# Substitutions in a nanobody directed at an MmcQ/YjbR family protein

The nanobody considered here covers a loop-rich surface of an MmcQ/YjbR family DNA-binding protein from Pseudomonadota. This surface combines aromatic side chains, which offer nonpolar packing, with charged and polar groups that can form salt bridges and hydrogen bonds. All structures described, and all gains, losses and neutral effects, are computed rather than measured.

Target sequence: MITRSEIFDYAEKKFDAKPDYPFEKFPHYAVLRHSDDDRWFGLVMDVAKDKLGLDGEGTVEVIDIKCHPQKVDDLKSKPGFRPAYHMNKEHWLTVVLDGSVSKDELFALLDESYELTK

Starting nanobody: EVQLVESGGGLVQAGGSLRLFCAASGFTFSSYNMAWLRQAPGKRREWVATILASGSTLYADSVKDRFTISRDNAKNTVSLQMNSLKPEDTAIYFCARSDSDPALAGGGGYDYWGQGTQVTVSS

Folding the sequences together gives this model.
């Protein structure tokens, strides 16, 4: 099961991007942004399961990443994916960090998000 | 190609008013939340106001009751009416297209913005 800490380590190593926490109301929401223009390529959140249509009590960690609209449509109903929470649902996708999506697949999606937001 | 072009900036005395315009093209304008941002010299870009696709508005505390954001979906324009201007409002003002919902206003989440228009407020 991939953690936000592992995602942050990957983003720092590959993109020289460190998380920042710009939301007073949501102090645990973290943004991965491009260093040169502040565009977001990842948004990490702890989200109540019922907001994502998931069974159970409490919260789950997620990351929103930008995708091509066709890929969003293909993936958004598959295990470990949801329509984007708090982001544009045509161009972004929520990945649930519950082990359903492998580390390699997540990093590939994050790489794509970085390129699309560049 | 998404384009956002700001205009209407200039020099104005403190207490004065100015109206900014943003012309949008290359996307379905009526479907997007739009924002004004500003950047003073040596500072990070700062959120000013957001107007939702629905027409509902949100403002940063520093500009509330002085600035009014509006949109015209028939002309694909966003406007910012700025009243009671202060020297601290001096900045480059950017029109931006939002990729995030209003709960995250002020944190970023913009995928396109224009080149900006300079507003200078003299004492």
């Amino acid at each position: 099961m991939i953690t936000r800490s592992e995602i942050f380590d990957y983003a720092e190593k590959k993109f020289d991007a460190k998380p920042d926490y710009p939301f007073e109301k949501f102090p645990h929401y973290a943004v991965l942004r491009h260093s040169d223009d502040d565009r977001w390529f990842g948004l990490v959140m702890d989200v109540a399961k019922d907001k994502l249509g998931l069974d159970g009590e409490g919260t789950v960690e997620v990351i929103d990443i930008k995708c091509h609209p066709q890929k969003v449509d293909d993936l958004k109903s598959k295990p470990g994916f949801r329509p984007a929470y708090h982001m544009n649902k045509e161009h972004w996708l929520t990945v649930v960090l519950d082990g359903s999506v492998s580390k390699d697949e997540l990093f590939a999606l994050l790489d794509e998000s970085y390129e699309l937001t560049k | 190609e998404v384009q956002l072009v700001e205009s209407g900036g200039g020099l104005v005395q403190a207490g004065g008013s100015l109206r900014l315009f943003c012309a949008a093209s290359g996307f379905t304008f009526s479907s997007y939340n739009m924002a004004w941002l500003r950047q003073a010299p040596g500072k990070r870009r700062e959120w000013v106001a957001t107007i939702l696709a629905s027409g509902s508005t949100l403002y940063a505390d520093s500009v509330k009751d002085r600035f009014t954001i509006s949109r015209d979906n028939a002309k694909n324009t966003v406007s910012l009416q700025m009243n009671s201007l202060k020297p601290e409002d001096t900045a480059i003002y950017f029109c931006a297209r939002s990729d995030s919902d209003p709960a995250l206003a002020g944190g970023g989440g913009y995928d396109y913005w224009g080149q900006g228009t300079q507003v200078t407020v003299s004492s």

Residues are numbered sequentially along each chain, not by an antibody scheme. In the starting complex, most contacts come from the binder's CDR3. Its Asp99 and Asp111 pair with target Lys66, Ser100 and Asp101 lie against target Met87 and His86 respectively, Leu104 sits among aromatic rings, and the Gly107 backbone hydrogen-bonds to target Arg33 and Trp40. From the binder's framework, Arg44 pairs with target Asp38 while lying near the like charge of target Arg33, and Trp113 rests on target Asp37 and Arg39. Each design is compared with the parent, meaning the best design up to that point.

1. D101W, in CDR3, is strongly disfavored by the calculation. In the parent, Asp101 lies against target His86 and hydrogen-bonds to it, including from backbone to backbone. The tryptophan cannot be placed reliably, so its contacts are unknown. A large indole probably cannot reproduce the close polar fit of the short aspartate.

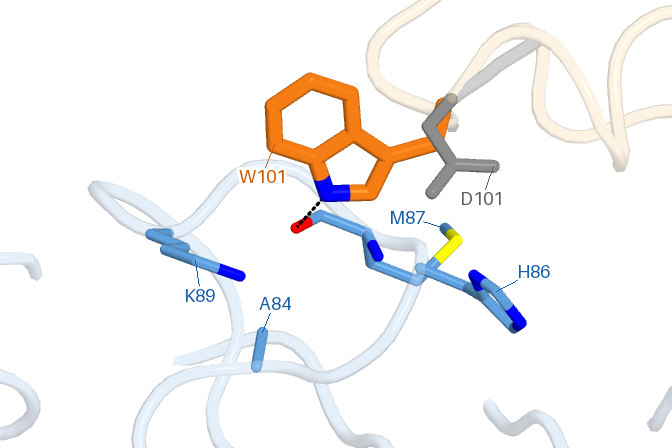
Close-up of D101W, with the old side chain in gray, the new one in orange, and target Ala84, His86, Met87 and Lys89 in blue. In every panel, a dashed line is a polar contact in that particular model; only those that persist from model to model count as bonds in the text.

2. L104F leaves predicted binding essentially unchanged. The CDR3 leucine nestles among target Phe23, Phe26, Tyr29, Trp40 and His86, and phenylalanine keeps these neighbors while also reaching target Leu43. This aromatic pocket appears to accept either hydrophobic side chain without rewarding the extra reach, and the parent retains leucine.

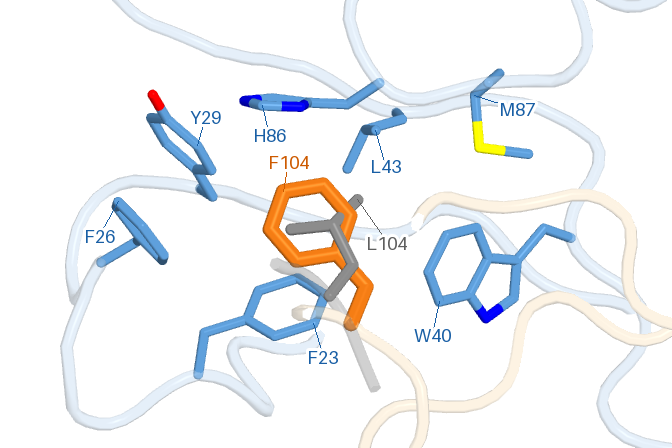
L104F among target Phe23, Phe26, Tyr29, Trp40, Leu43, His86 and Met87.

3. A53T, in CDR2, is predicted to stabilize the complex. Neither alanine nor threonine makes a persistent contact with the target, so the interface does not explain the gain. The β-branched, hydroxyl-bearing side chain might influence the binder's own loop conformation. This design becomes the parent.

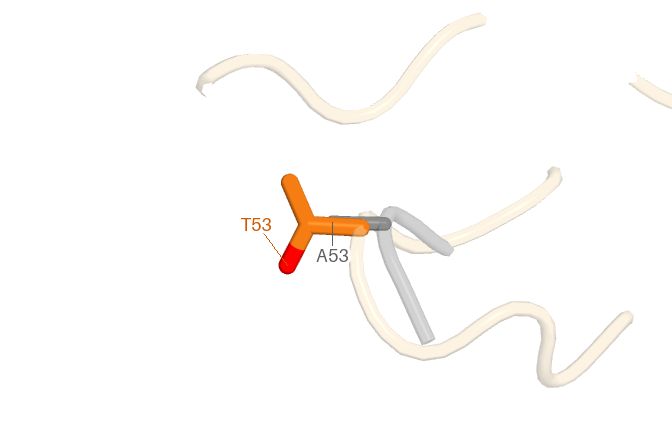
A53T, with no target residue near enough to be drawn.

4. With Y32T, in CDR1, the nanobody is predicted to bind worse. Tyr32 only grazes target Asn88 and His91, and the shorter threonine has no lasting contact. In CDR3, Ser100 also loses its packing against target Trp40, and Asp111 its backbone hydrogen bond to target Arg39. The tyrosine, which is retained, may therefore help to position CDR3.

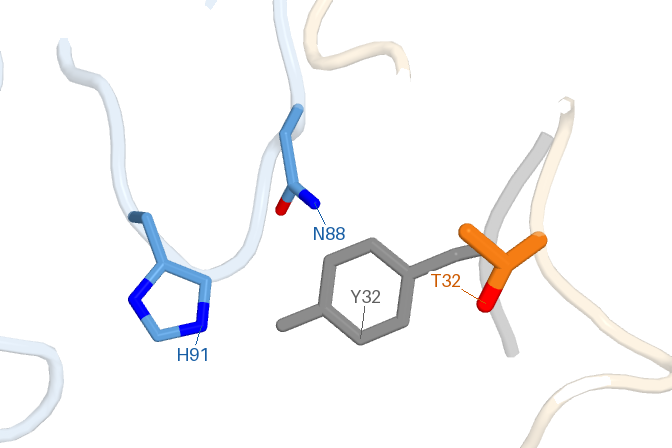
Y32T beside target Asn88 and His91.

5. The calculation favors A103E, in CDR3. Alanine scarcely reaches target Phe26 and His86, whereas glutamate packs against Phe26. Its methylene groups plausibly cover part of the ring while leaving the carboxylate solvated. The gain comes despite loss of the salt bridge between binder Arg44 and target Asp38, and A103E is carried forward with A53T.

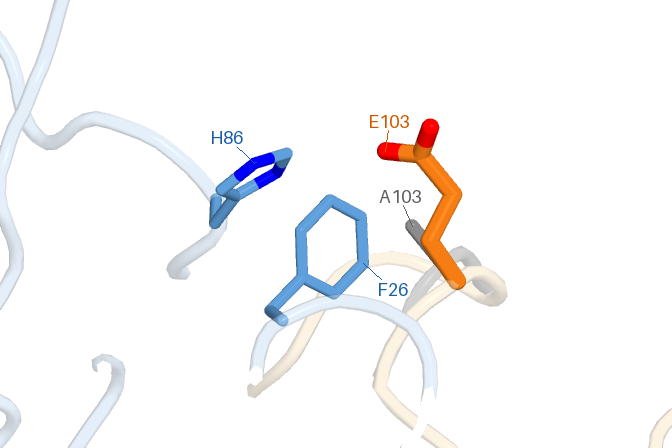
A103E with target Phe26 and His86.

6. G107Y is predicted to destabilize the complex greatly. Tyrosine packs against target Pro22 and Phe23, but the glycine's backbone hydrogen bonds to target Arg33 and Trp40 disappear. Elsewhere in CDR3, Asp99 and Glu103 gain packing, while Ser100 parts from target Trp40 and Leu104 from target Tyr29. The ring seems to be accommodated only by shifting the loop, and glycine is kept.

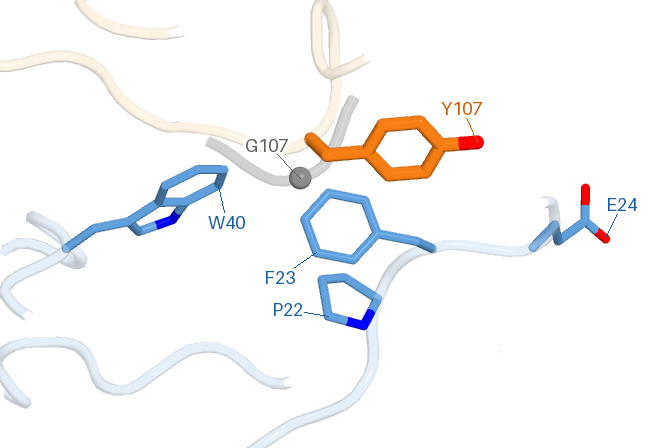
G107Y near target Pro22, Phe23, Glu24 and Trp40.

7. E103H is far inferior to the parent by the score. Histidine lies against target His86 and gives up the glutamate's contact with target Phe26. Together with design 5, this suggests that Phe26 is the more useful partner for this position, although loss of the negative charge could also contribute. Glu103 stays.

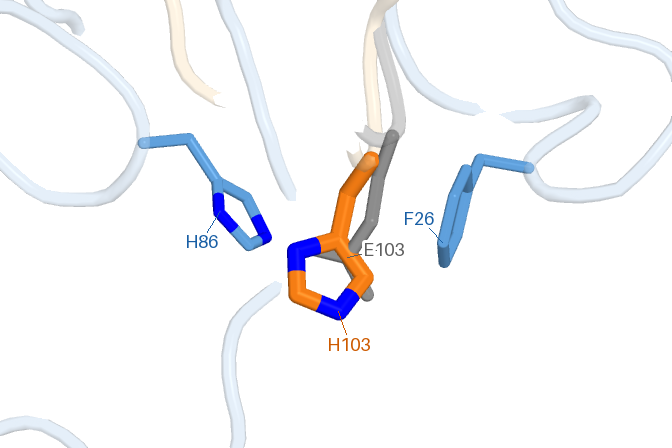
E103H with target Phe26 and His86.

8. Y110I, in CDR3, is predicted to bind much worse and is not retained. Tyrosine and isoleucine each make only glancing contact with target Arg39, so the contacts leave the result unexplained. The aromatic ring may support the fold of CDR3 in a way that a branched aliphatic side chain cannot.

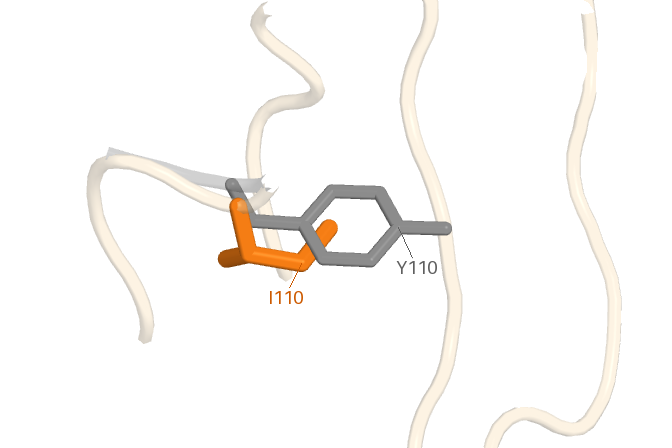
Y110I, with no target residue within drawing range.

9. The calculation strongly disfavors G108F. The parent's glycine just brushes target Trp40, and the phenylalanine variant forms a backbone hydrogen bond to that residue, which does not account for a loss. Glycine can adopt backbone angles and fit spaces that other residues cannot, and this stretch of CDR3 may depend on that freedom. The parent is unchanged.

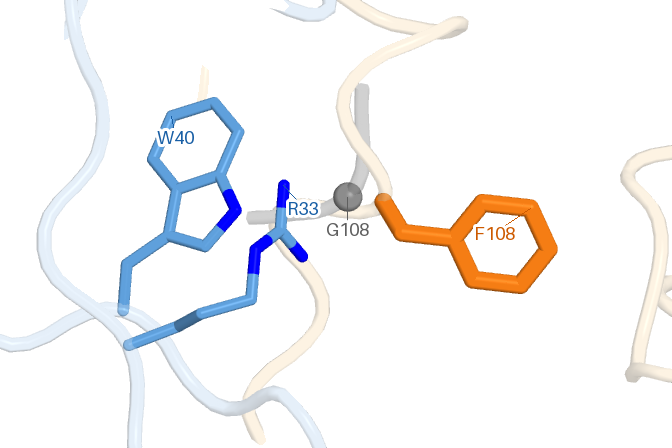
G108F beside target Arg33 and Trp40.

10. G107D is predicted to destabilize the complex severely. Aspartate forms a salt bridge with target Arg33, hydrogen-bonds to target Trp40, and packs against that ring and target Pro22 and Phe23. These contacts, however, replace the glycine's backbone hydrogen bonds. Binder Ser100 also loses its packing against Trp40, and binder Arg97 comes near the like charge of target Lys66. As with tyrosine, new side-chain contacts appear to be a poor exchange for a close backbone approach, and Gly107 remains.

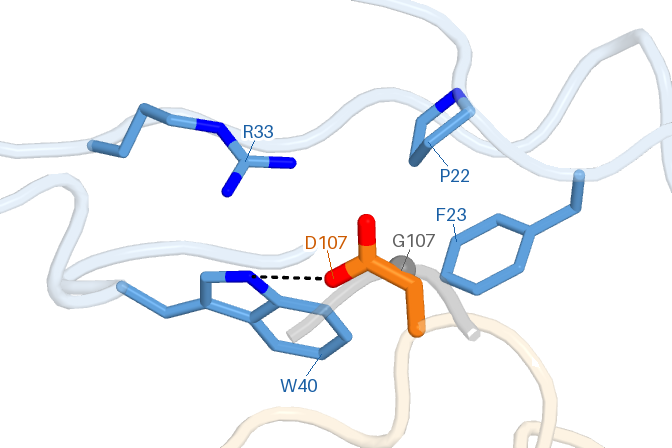
G107D among target Pro22, Phe23, Arg33 and Trp40.

11. N33D, in CDR1, is predicted to bind better. Neither residue touches the target consistently, but binder Asp99 gains a hydrogen bond to target Asn88, and binder Arg44 recovers its salt bridge with target Asp38. Because aspartate adds negative charge with little change in size, the effect may be indirect, through electrostatics or the seating of nearby loops. The parent now carries N33D/A53T/A103E.

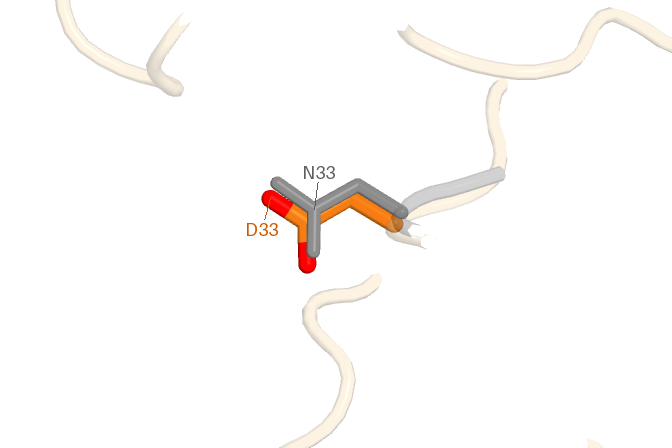
N33D, with no target residue close enough to appear.

12. G108F, repeated in the new parent, is again far inferior by the score. Here glycine already has the backbone hydrogen bond to target Trp40, and phenylalanine preserves it. Binder Asp111 gains a salt bridge with target Lys66 that this parent lacks, and binder Arg44 is no longer close to target Arg33, but binder Asp99 loses its new hydrogen bond to target Asn88. A large penalty in both backgrounds suggests that the bulky residue itself suits the loop poorly, and glycine is kept.

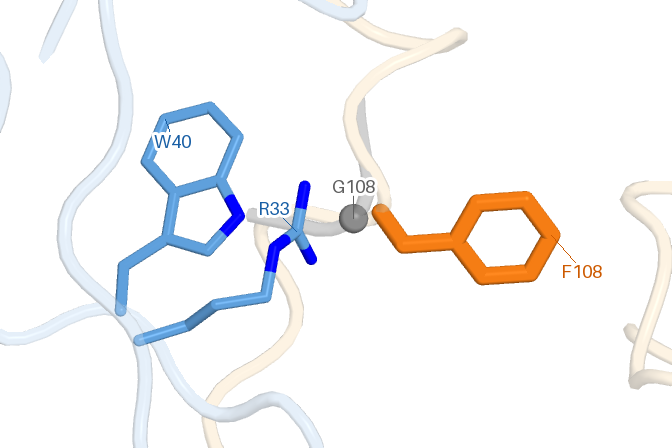
G108F shown with target Arg33 and Trp40.

13. S100F is heavily disfavored by the calculation and is set aside. Like serine, phenylalanine lies against target Trp40 and Met87, so the larger side chain finds no new partner. The adjacent binder Asp99 exchanges a hydrogen bond to target Asn88 for simple packing. Although a phenyl ring is chemically compatible with tryptophan and methionine, the space here may be too shallow for it.

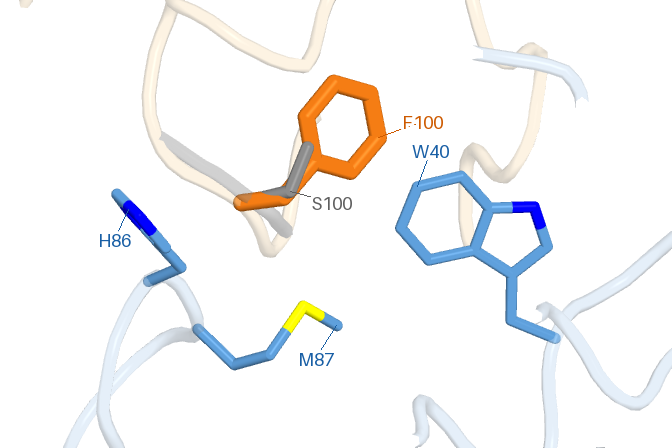
S100F against target Trp40, His86 and Met87.

14. With S100I, the nanobody is predicted to bind far worse. Isoleucine also keeps the contacts with target Trp40 and Met87, and binder Asp99 again loses a hydrogen bond to target Asn88. In addition, Trp40 loses its packing with binder Leu104 and its hydrogen bond to the binder's Gly107 backbone. Gains elsewhere, including a hydrogen bond from binder Tyr32 to target His91, do not compensate. Both replacements point to a size limit, and serine is retained.

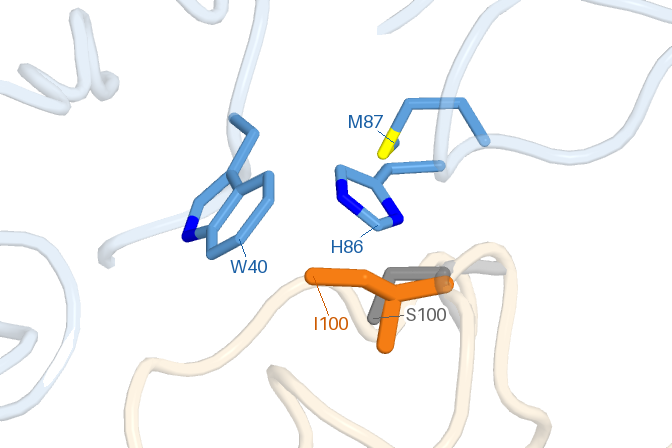
S100I against target Trp40, His86 and Met87.

15. D99T is predicted to cause a large destabilization of the complex. Threonine preserves the main-chain pairing with target Asn88 and the hydrogen bond to target Trp92. It loses the salt bridge with target Lys66, the additional hydrogen bond to Asn88 and the packing against Trp92. A neutral hydroxyl apparently does only part of the work of a carboxylate beside this lysine, and Asp99 stays.

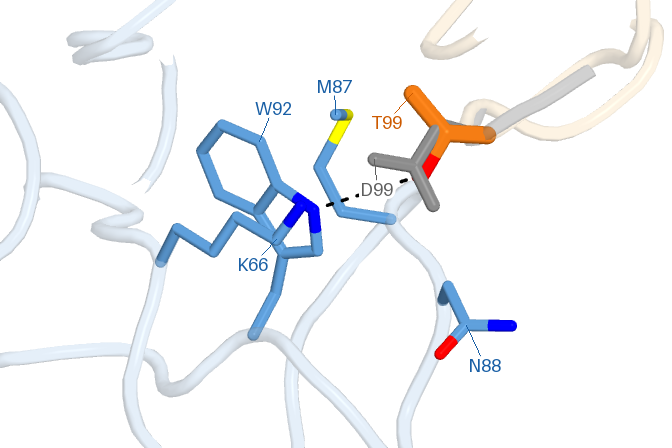
D99T among target Lys66, Met87, Asn88 and Trp92.

16. G109F is greatly inferior by the score. The CDR3 glycine makes only marginal contact with target Trp40, and the model gives no dependable placement for phenylalanine. The cause is therefore uncertain, though the result fits a glycine-rich segment with little tolerance for bulk. The substitution is not kept.

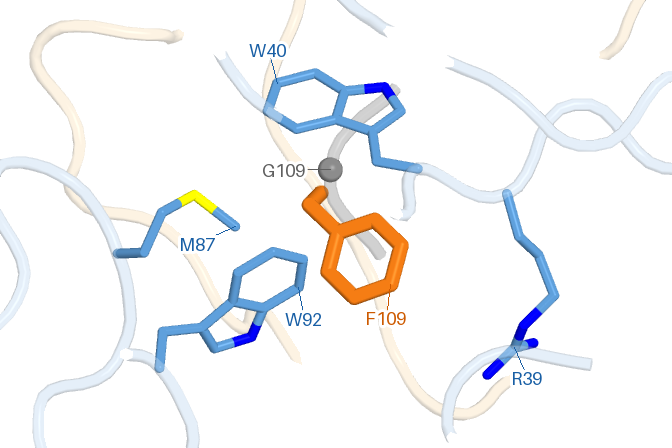
G109F near target Arg39, Trp40, Met87 and Trp92.

The best design overall is design 11, N33D/A53T/A103E. It is predicted to bind far better than the starting nanobody, and its interface is modelled with confidence.

Final nanobody: EVQLVESGGGLVQAGGSLRLFCAASGFTFSSYDMAWLRQAPGKRREWVATILTSGSTLYADSVKDRFTISRDNAKNTVSLQMNSLKPEDTAIYFCARSDSDPELAGGGGYDYWGQGTQVTVSS

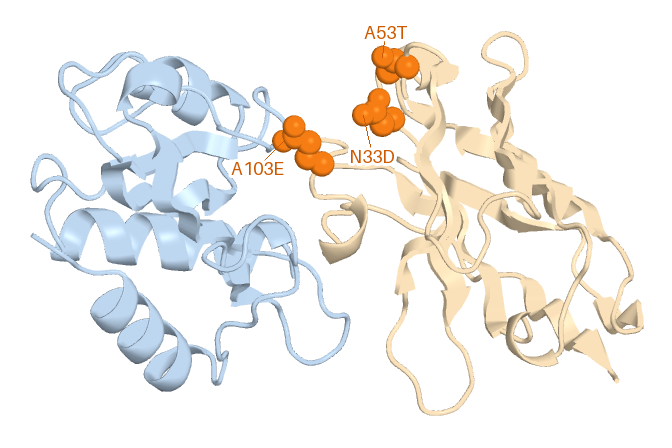
The whole final complex, with the target in pale blue, the binder in pale orange and the N33D/A53T/A103E side chains as orange spheres.

For this target, the predictions favor an interface carried by CDR3. Binder position 99 calls for a carboxylate that engages target Lys66, Asn88 and Trp92, position 100 for a small residue against target Trp40 and Met87, and position 101 for a compact hydrogen-bonding residue such as aspartate at target His86. Glutamate is preferred at 103, against target Phe26, while leucine or phenylalanine at 104 fills the aromatic pocket. Glycine is favored at 107 to 109, where the backbone of residue 107 bonds to target Arg33 and Trp40, and that of 108 to Trp40. Binder Asp33, Thr53, Tyr32 and Tyr110 are preferred over the alternatives examined despite little or no direct contact, perhaps because they support the binding loops.

The predictions argue against adding bulk at binder positions 100 and 101, replacing the glycines at 107 to 109, removing the acids at 99 and 103, or exchanging the tyrosines at 32 and 110 for smaller branched residues. Additional side-chain contacts, even a salt bridge, appear to be of little value on this surface when they displace the backbone hydrogen bonds of CDR3.